The target is a protein of the nuclear transport factor 2 family.

Target sequence: MTAQATDRDAILRVAQDYVEGMLFADESRLRSAFHPQCRIIGHFRGELEWLSLDDFVGALLDAGPALAEGGTPVWDVQALDITGDAASLKVVDDYAEMRFTDYLSLLKIGGRWSIINKLYYLHD

The starting binder, a 122-residue nanobody: DVQLVESGGGLVQPGGSLRLSCAASGFTSSIFRMGWFRQAPGKEREFIGAIFWKSGSAFYAVSEKGRFTISRDNSKNTLYLQMNSLRPEDTAVYYCAAGDGSSPLRRRPRYWGQGTLVTVSS

Co-folded model of the target and the binder:
């Protein structure tokens, strides 16, 4: 297995932990996917958000799960570009009857990939 | 210390609107988020939504379907809940809450109001 294929698989697992962590309000999966110093940035219904990880996770836990246990997450990878220990990942995901496009920046630190920034666009 | 006082509750007809206020006294920069809960008779208290105090960005329980809007007036240390298209099922005591950290308000809110009753009946 090539180093790029291994990195691709690892990044996609991080994305899965992010999306499913968000949908099922799973704190441990969310925190495993994101770097602690990450930011979550975008406009939510016209209002600028610039959240720390703690604020993002806390809001998702308050909101509760968006998908019942056994439900099927709806998300799709649009693009993944890996250069060395840096990557850019674009996904489209459904959350709570809303559709988002996420631009995820990832960095490999100590052999481990983490999301260091989420820039999103809320469709509609 | 910080005290939260809800107001604006009352009797309203189905389909009507009502605006609740939550005035914070003793408010400090340690408050990171404020939000609304409600408790219908015989039911557990449920989260409605909250606002990140500094930014004014609101977020809502997944079950909330867009009839309610949370806003705040930073100059008056006041949180608002605008409720539209009210139904008998919205009858509850509505509580304001505030947290001084990033923890979910459902887990350990630092401060609670005493509540304001909203009755939706013809």
């Amino acid at each position: 297995m090539t180093a790029q294929a291994t990195d691709r698989d690892a990044i996609l697992r991080v994305a899965q932990d992010y999306v499913e962590g968000m949908l099922f309000a799973d704190e441990s999966r969310l925190r495993s996917a994101f770097h602690p110093q990450c930011r979550i940035i975008g406009h939510f219904r016209g209002e600028l958000e610039w959240l720390s990880l703690d604020d993002f996770v806390g809001a998702l836990l308050d909101a509760g799960p968006a998908l019942a246990e056994g439900g099927t997450p709806v998300w799709d990878v649009q693009a993944l570009d890996i250069t060395g220990d840096a990557a850019s990942l674009k996904v489209v995901d459904d959350y709570a009857e809303m559709r988002f496009t996420d631009y995820l920046s990832l960095l490999k630190i100590g052999g481990r990939w983490s999301i260091i920034n989420k820039l999103y666009y809320l469709h509609d | 210390d910080v005290q939260l006082v809800e107001s604006g509750g009352g009797l309203v007809q189905p389909g009507g609107s009502l605006r609740l206020s939550c005035a914070a006294s003793g408010f400090t920069s340690s408050i990171f988020r404020m939000g609304w809960f409600r408790q219908a008779p015989g039911k557990e208290r449920e989260f409605i939504g909250a606002i990140f105090w500094k930014s004014g960005s609101a977020f809502y329980a997944v079950s909330e379907k867009g009839r309610f809007t949370i806003s705040r007036d930073n100059s008056k240390n006041t949180l608002y809940l605008q409720m539209n298209s009210l139904r008998p099922e919205d009858t509850a005591v509505y509580y304001c809450a505030a947290g001084d950290g990033s923890s979910p308000l459902r887990r350990r809110p630092r401060y609670w109001g005493q509540g304001t009753l909203v009755t939706v009946s013809s």

The site centers on a target helix that runs through Asp54, Asp55, Gly58, Ala59, Leu61, Asp62 and Ala63. Around it lie a strand carrying Leu48, Glu49 and Leu51, a loop carrying Ala96 and Glu97, and Glu27 on another helix. The surface thus mixes acidic side chains with small nonpolar patches. Numbering is sequential along each chain and follows no antibody scheme. All structures and binding effects here are computed, and only experiments could confirm them.

## Trial 1: Position 59

Q: What does F59L, in the binder's CDR2, do?

A: It is predicted to weaken binding greatly. Phe59 rests against target Ala59 and Asp62, and with leucine no reliable binding pose emerges. A flat aromatic ring probably covers this part of the helix better than a shorter, branched side chain.

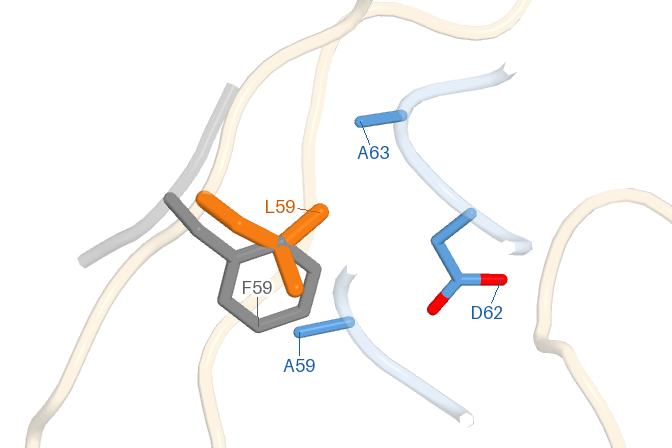
F59L, with the old side chain gray, the new one orange, and target Ala59, Asp62 and Ala63 blue. Throughout, dashed lines are the polar contacts of just the one model drawn; the discussion ignores those that don't recur across predictions.

## Trial 2: Positions 58 and 59

Q: How does the adjacent CDR2 pair A58V/F59P fare?

A: The variant is predicted to bind far more weakly than the start and cannot be placed with confidence. Binder Ala58 only grazes target Phe44, while Phe59 lies on the helix. Proline removes that ring and may distort the backbone, though the valine could also contribute.

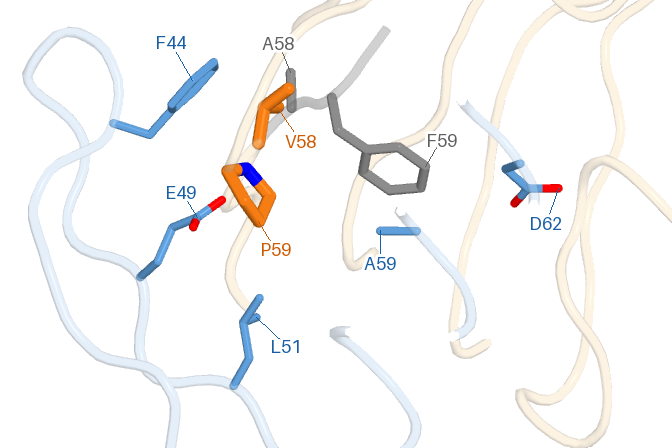
A58V/F59P laid onto the earlier pose, with target Phe44, Ala59 and Asp62.

## Trial 3: Positions 105 and 107

Q: What follows from L105D/R107H in CDR3?

A: The modelled interface deteriorates sharply, leaving no dependable pose. In the start, the backbone of Leu105 hydrogen-bonds to target Asp62, and Arg107 forms a salt bridge with target Glu27. Adding a negative charge while giving up a positive one plausibly suits this acidic surface poorly.

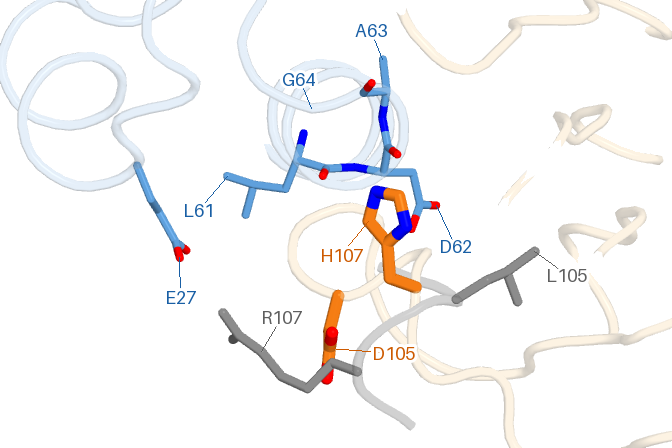
L105D/R107H overlaid on the earlier pose, with target Glu27 and Asp62.

## Trial 4: Position 106

Q: What is the effect of R106Q, also in CDR3?

A: It is predicted to weaken binding. Arg106 sits against target Asp62, with hydrogen bonds involving the backbone of each residue. Glutamine can also hydrogen-bond, but it is shorter and uncharged, which may be why the variant's placement is uncertain.

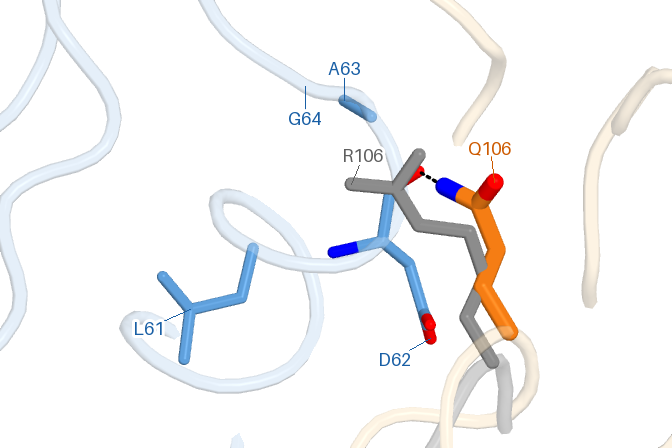
R106Q beside target Leu61, Asp62, Ala63 and Gly64.

## Trial 5: Position 102

Q: How does the CDR3 substitution S102H compare with the start?

A: Predicted binding is essentially unchanged. Histidine, like serine, touches target Asp54 and hydrogen-bonds to Asp55, so there seems to be room for a larger polar side chain. The substitution is not carried forward.

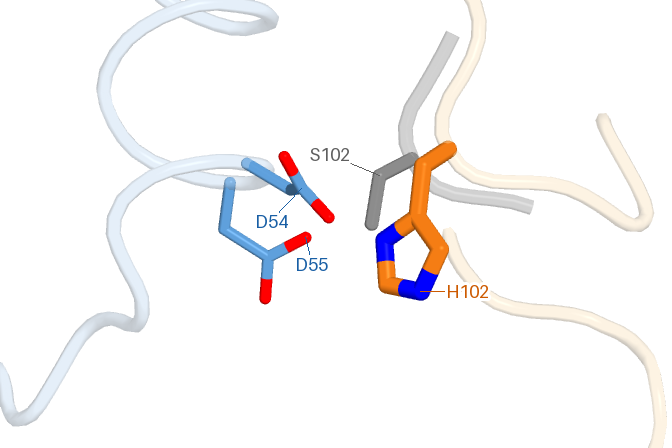
S102H with target Asp54 and Asp55.

## Trial 6: Position 105

Q: What happens when L105K adds a positive charge to CDR3?

A: The variant is predicted to bind much more weakly, with no trustworthy pose. Leu105 bonds to target Asp62 through its backbone, which lysine also has, so that contact does not explain the loss. The leucine side chain may help shape the loop.

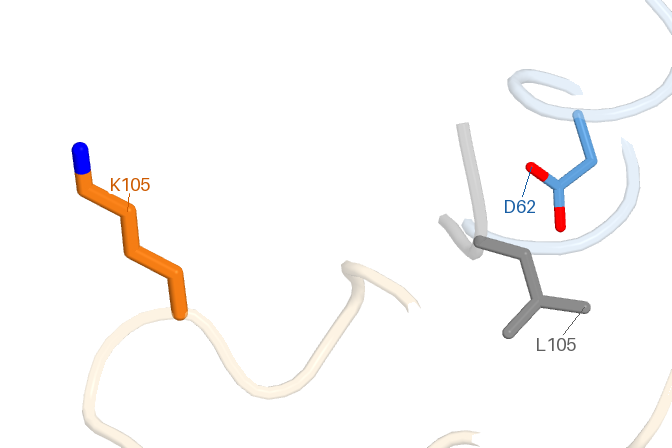
L105K laid onto the earlier pose, with target Asp62.

## Trial 7: Position 52

Q: What does an arginine in CDR2, F52R, bring?

A: The modelled interface deteriorates severely, and the binder finds no convincing position. Phe52 lies across target Leu51, Asp55 and Ala59. Although arginine could in principle pair with the aspartate, this partly nonpolar patch appears to prefer a hydrophobic partner.

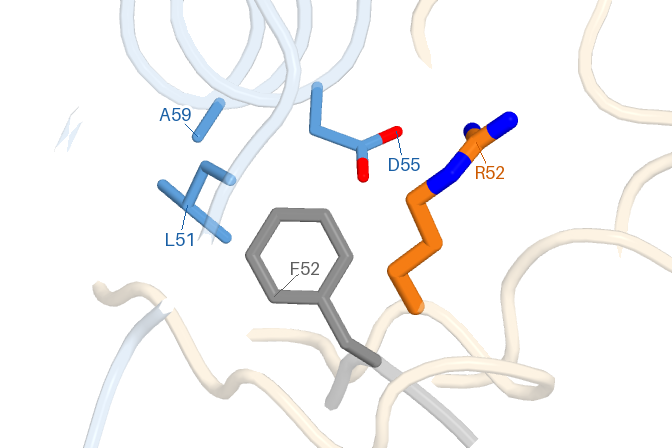
F52R near target Leu51, Asp55 and Ala59.

## Trial 8: Position 104

Q: How does CDR3 respond to P104N?

A: A large loss of binding is predicted. Pro104 nestles against target Leu61, whereas the asparagine variant has no well-defined pose. Proline offers both a nonpolar ring and a constrained backbone, and losing either could be responsible.

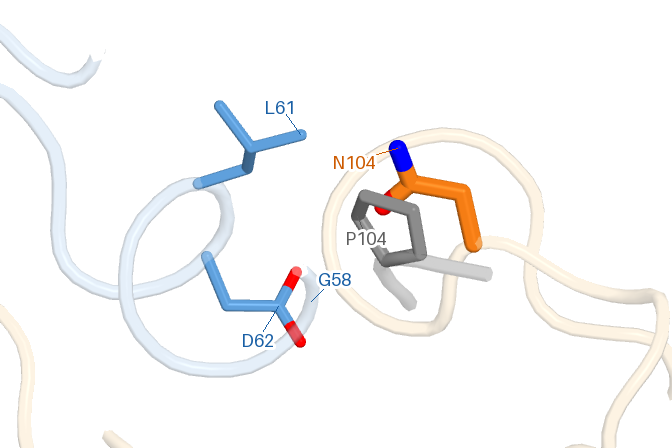
P104N overlaid on the earlier pose, with target Gly58, Leu61 and Asp62.

## Trial 9: Positions 57 and 105

Q: What comes of S57M/L105I, which alters both CDR2 and CDR3?

A: The pair is predicted to weaken binding greatly, so the start remains the current lead. Methionine lacks the hydroxyl that lets Ser57 hydrogen-bond to target Glu49. Isoleucine branches close to the backbone that bonds to target Asp62 and might strain it. Either could account for the lack of a reliable pose.

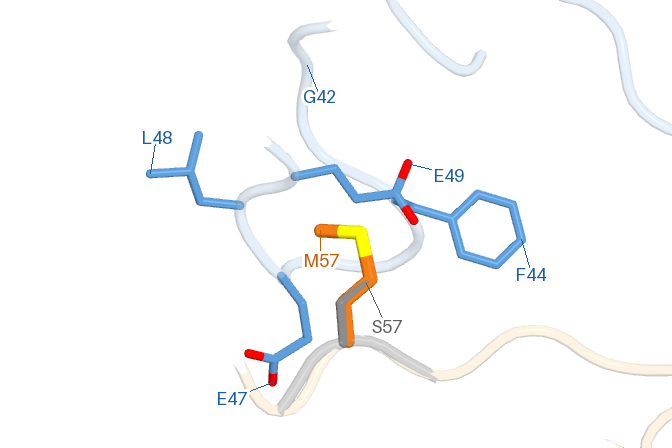
S57M laid onto the earlier pose, with target Phe44, Leu48 and Glu49.

## Trial 10: Positions 57 and 59

Q: How does S57N/F59Y, within CDR2, fare?

A: This variant is predicted to bind far more tightly and becomes the current lead. Asn57 trades serine's hydrogen bond to target Glu49 for one to the backbone of Leu48. Tyr59 keeps the ring against target Ala59 and Asp62 and adds a hydrogen bond to Asp62, as its hydroxyl allows. Both changes are plausible contributors, and their shares cannot be separated.

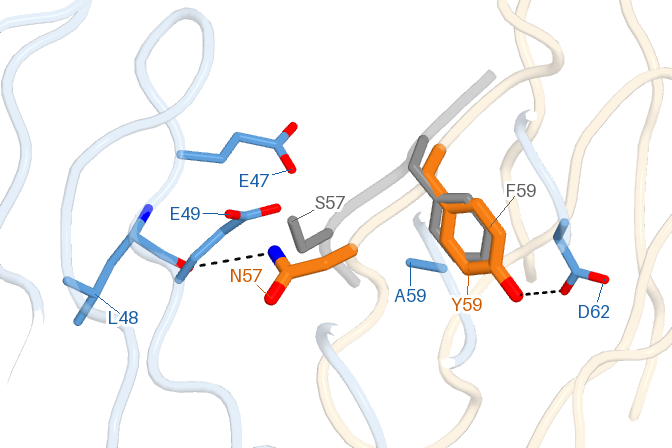
S57N/F59Y with target Leu48, Glu49, Ala59 and Asp62.

## Trial 11: Positions 56 and 105

Q: What does G56S/L105F, spanning CDR2 and CDR3, do to the current lead?

A: The modelled interface deteriorates badly, and the pose becomes uncertain. Gly56 has no lasting contact with the target, and Leu105 bonds to target Asp62 through its backbone, so the contacts offer little explanation. Losing glycine's flexibility or adding a bulky ring may disturb a loop.

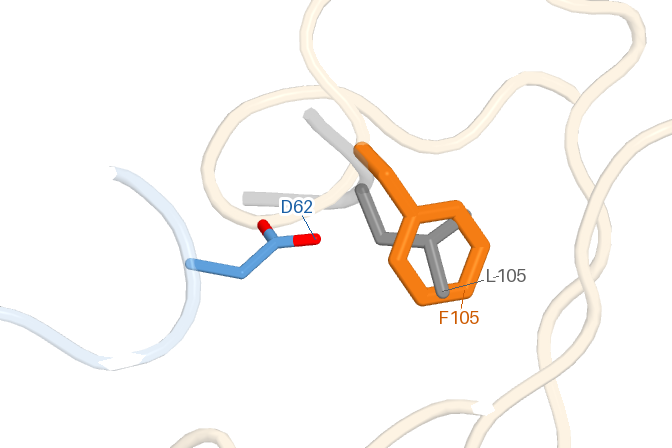
L105F overlaid on the earlier pose, with target Asp62.

## Trial 12: Position 52

Q: What is the result of F52N, a small polar side chain in CDR2?

A: It is predicted to weaken binding sharply. In the current lead, Phe52 touches target Leu51 and Asp55. Asn52 hydrogen-bonds to Asp55 instead, but the binder shifts. Its Arg33 loses a salt bridge to target Asp55, and its Ser102 and Pro104 no longer rest on target Asp54 and Gly58, respectively. One new hydrogen bond apparently cannot repay these losses.

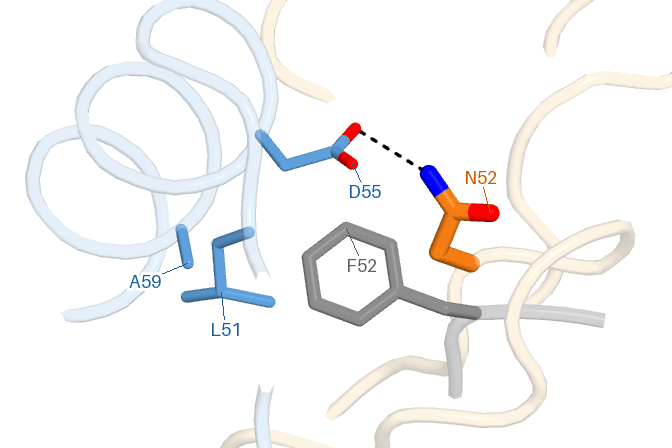
F52N beside target Leu51, Asp55 and Ala59.

## Trial 13: Positions 52 and 109

Q: What happens with F52L/P109A, in CDR2 and CDR3?

A: The pair is predicted to strengthen binding, and both substitutions join the current lead. Leu52 stays against target Asp55 but gives up phenylalanine's contact with Leu51. Neither proline nor alanine at binder position 109 steadily touches the target. The contacts do not explain the gain, which might reflect an easier fit for leucine, a more relaxed CDR3, or both.

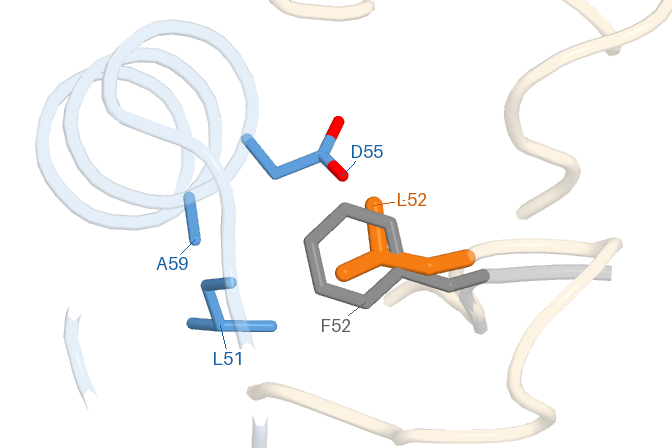
F52L with target Leu51, Asp55 and Ala59.

## Trial 14: Position 33

Q: What does R33K, exchanging one positive side chain for another in CDR1, do?

A: The modelled interface improves, making this the current lead. Arg33 pairs with target Asp55 and touches Gly58, whereas Lys33 forms its salt bridge with Asp62. Elsewhere, binder Phe32 and Val62 gain contacts with target Asp55 and Ala96, respectively, and binder Ser102 gains a hydrogen bond to Asp55. The slimmer lysine may leave that aspartate free for other partners.

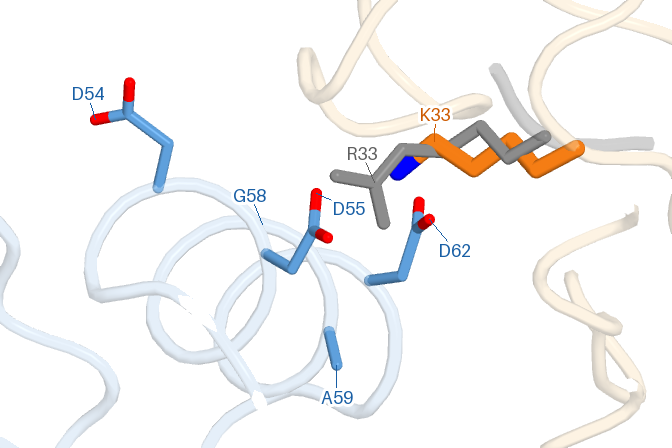
R33K near target Asp55, Gly58 and Asp62.

## Trial 15: Positions 57 and 59

Q: How does N57D/Y59F in CDR2 compare with the current lead?

A: It is predicted to bind far more weakly, with no credible pose. Asn57 bonds to the backbone of target Leu48 and lies against Glu49, which would probably repel an aspartate. Phenylalanine also lacks the hydroxyl for Tyr59's hydrogen bond to target Asp62. This trial cannot tell which change costs more.

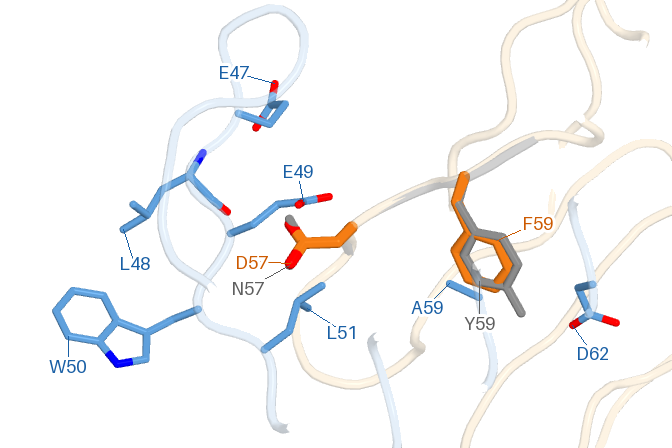
N57D/Y59F laid onto the earlier pose, with target Leu48, Glu49, Ala59 and Asp62.

## Trial 16: Position 106

Q: What is the effect of R106M in CDR3?

A: It is predicted to weaken binding greatly and is not kept. Arg106 holds target Asp62, but in a shifted pose Met106 lies against target Glu97 and bonds to it through its own backbone. Binder Lys65 loses its salt bridge to Glu97, while binder Val62 and Ser102 lose their packing against target Ala96 and Asp54. Together with R106Q, this suggests that arginine's charge and hydrogen-bonding reach help anchor the loop.

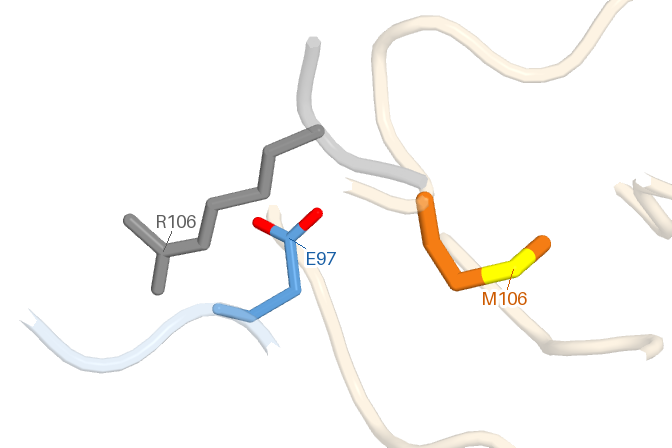
R106M with target Glu97, the earlier binder laid onto the variant's pose.

## The overall best and what the target wants

The best design is that of trial 14. It carries R33K/F52L/S57N/F59Y/P109A, has a confidently modelled interface, and is predicted to bind far more tightly than the start.

Its sequence: DVQLVESGGGLVQPGGSLRLSCAASGFTSSIFKMGWFRQAPGKEREFIGAILWKSGNAYYAVSEKGRFTISRDNSKNTLYLQMNSLRPEDTAVYYCAAGDGSSPLRRRARYWGQGTLVTVSS

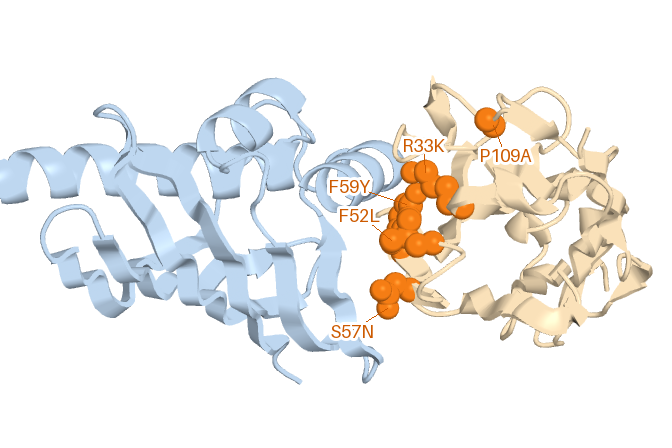
The whole final complex, with the target pale blue, the binder pale orange, and side chains that differ from the start as orange spheres.

The predictions favor a binder that surrounds target Asp62, using a salt bridge from Lys33, packing from Phe47 and Pro104, and hydrogen bonds from Tyr59, Arg106 and the Leu105 backbone. Around this center, binder Val62 makes a backbone hydrogen bond with target Ala63, and binder Lys65 and Arg107 pair with target Glu97 and Glu27. Of these, binder positions 47, 62 and 65 are never varied, so their preferences remain open.

In CDR2, the models favor an aromatic ring at 59, best as tyrosine alongside a neutral asparagine at 57. They also favor a hydrophobic side chain at 52, best as leucine combined with Ala109 in CDR3. Elsewhere in CDR3, they favor keeping Pro104, Leu105 and Arg106, while position 102 accepts serine or histidine.

The predictions argue against polar or charged side chains at 52, loss of the ring at 59, and neutral replacements at 106. Added acidic residues also look unfavorable, though they are tried only in pairs of substitutions. Positive charge alone is not enough, as F52R and L105K show: even on this acidic site, it appears to help only where it reaches a partner without displacing a useful nonpolar side chain.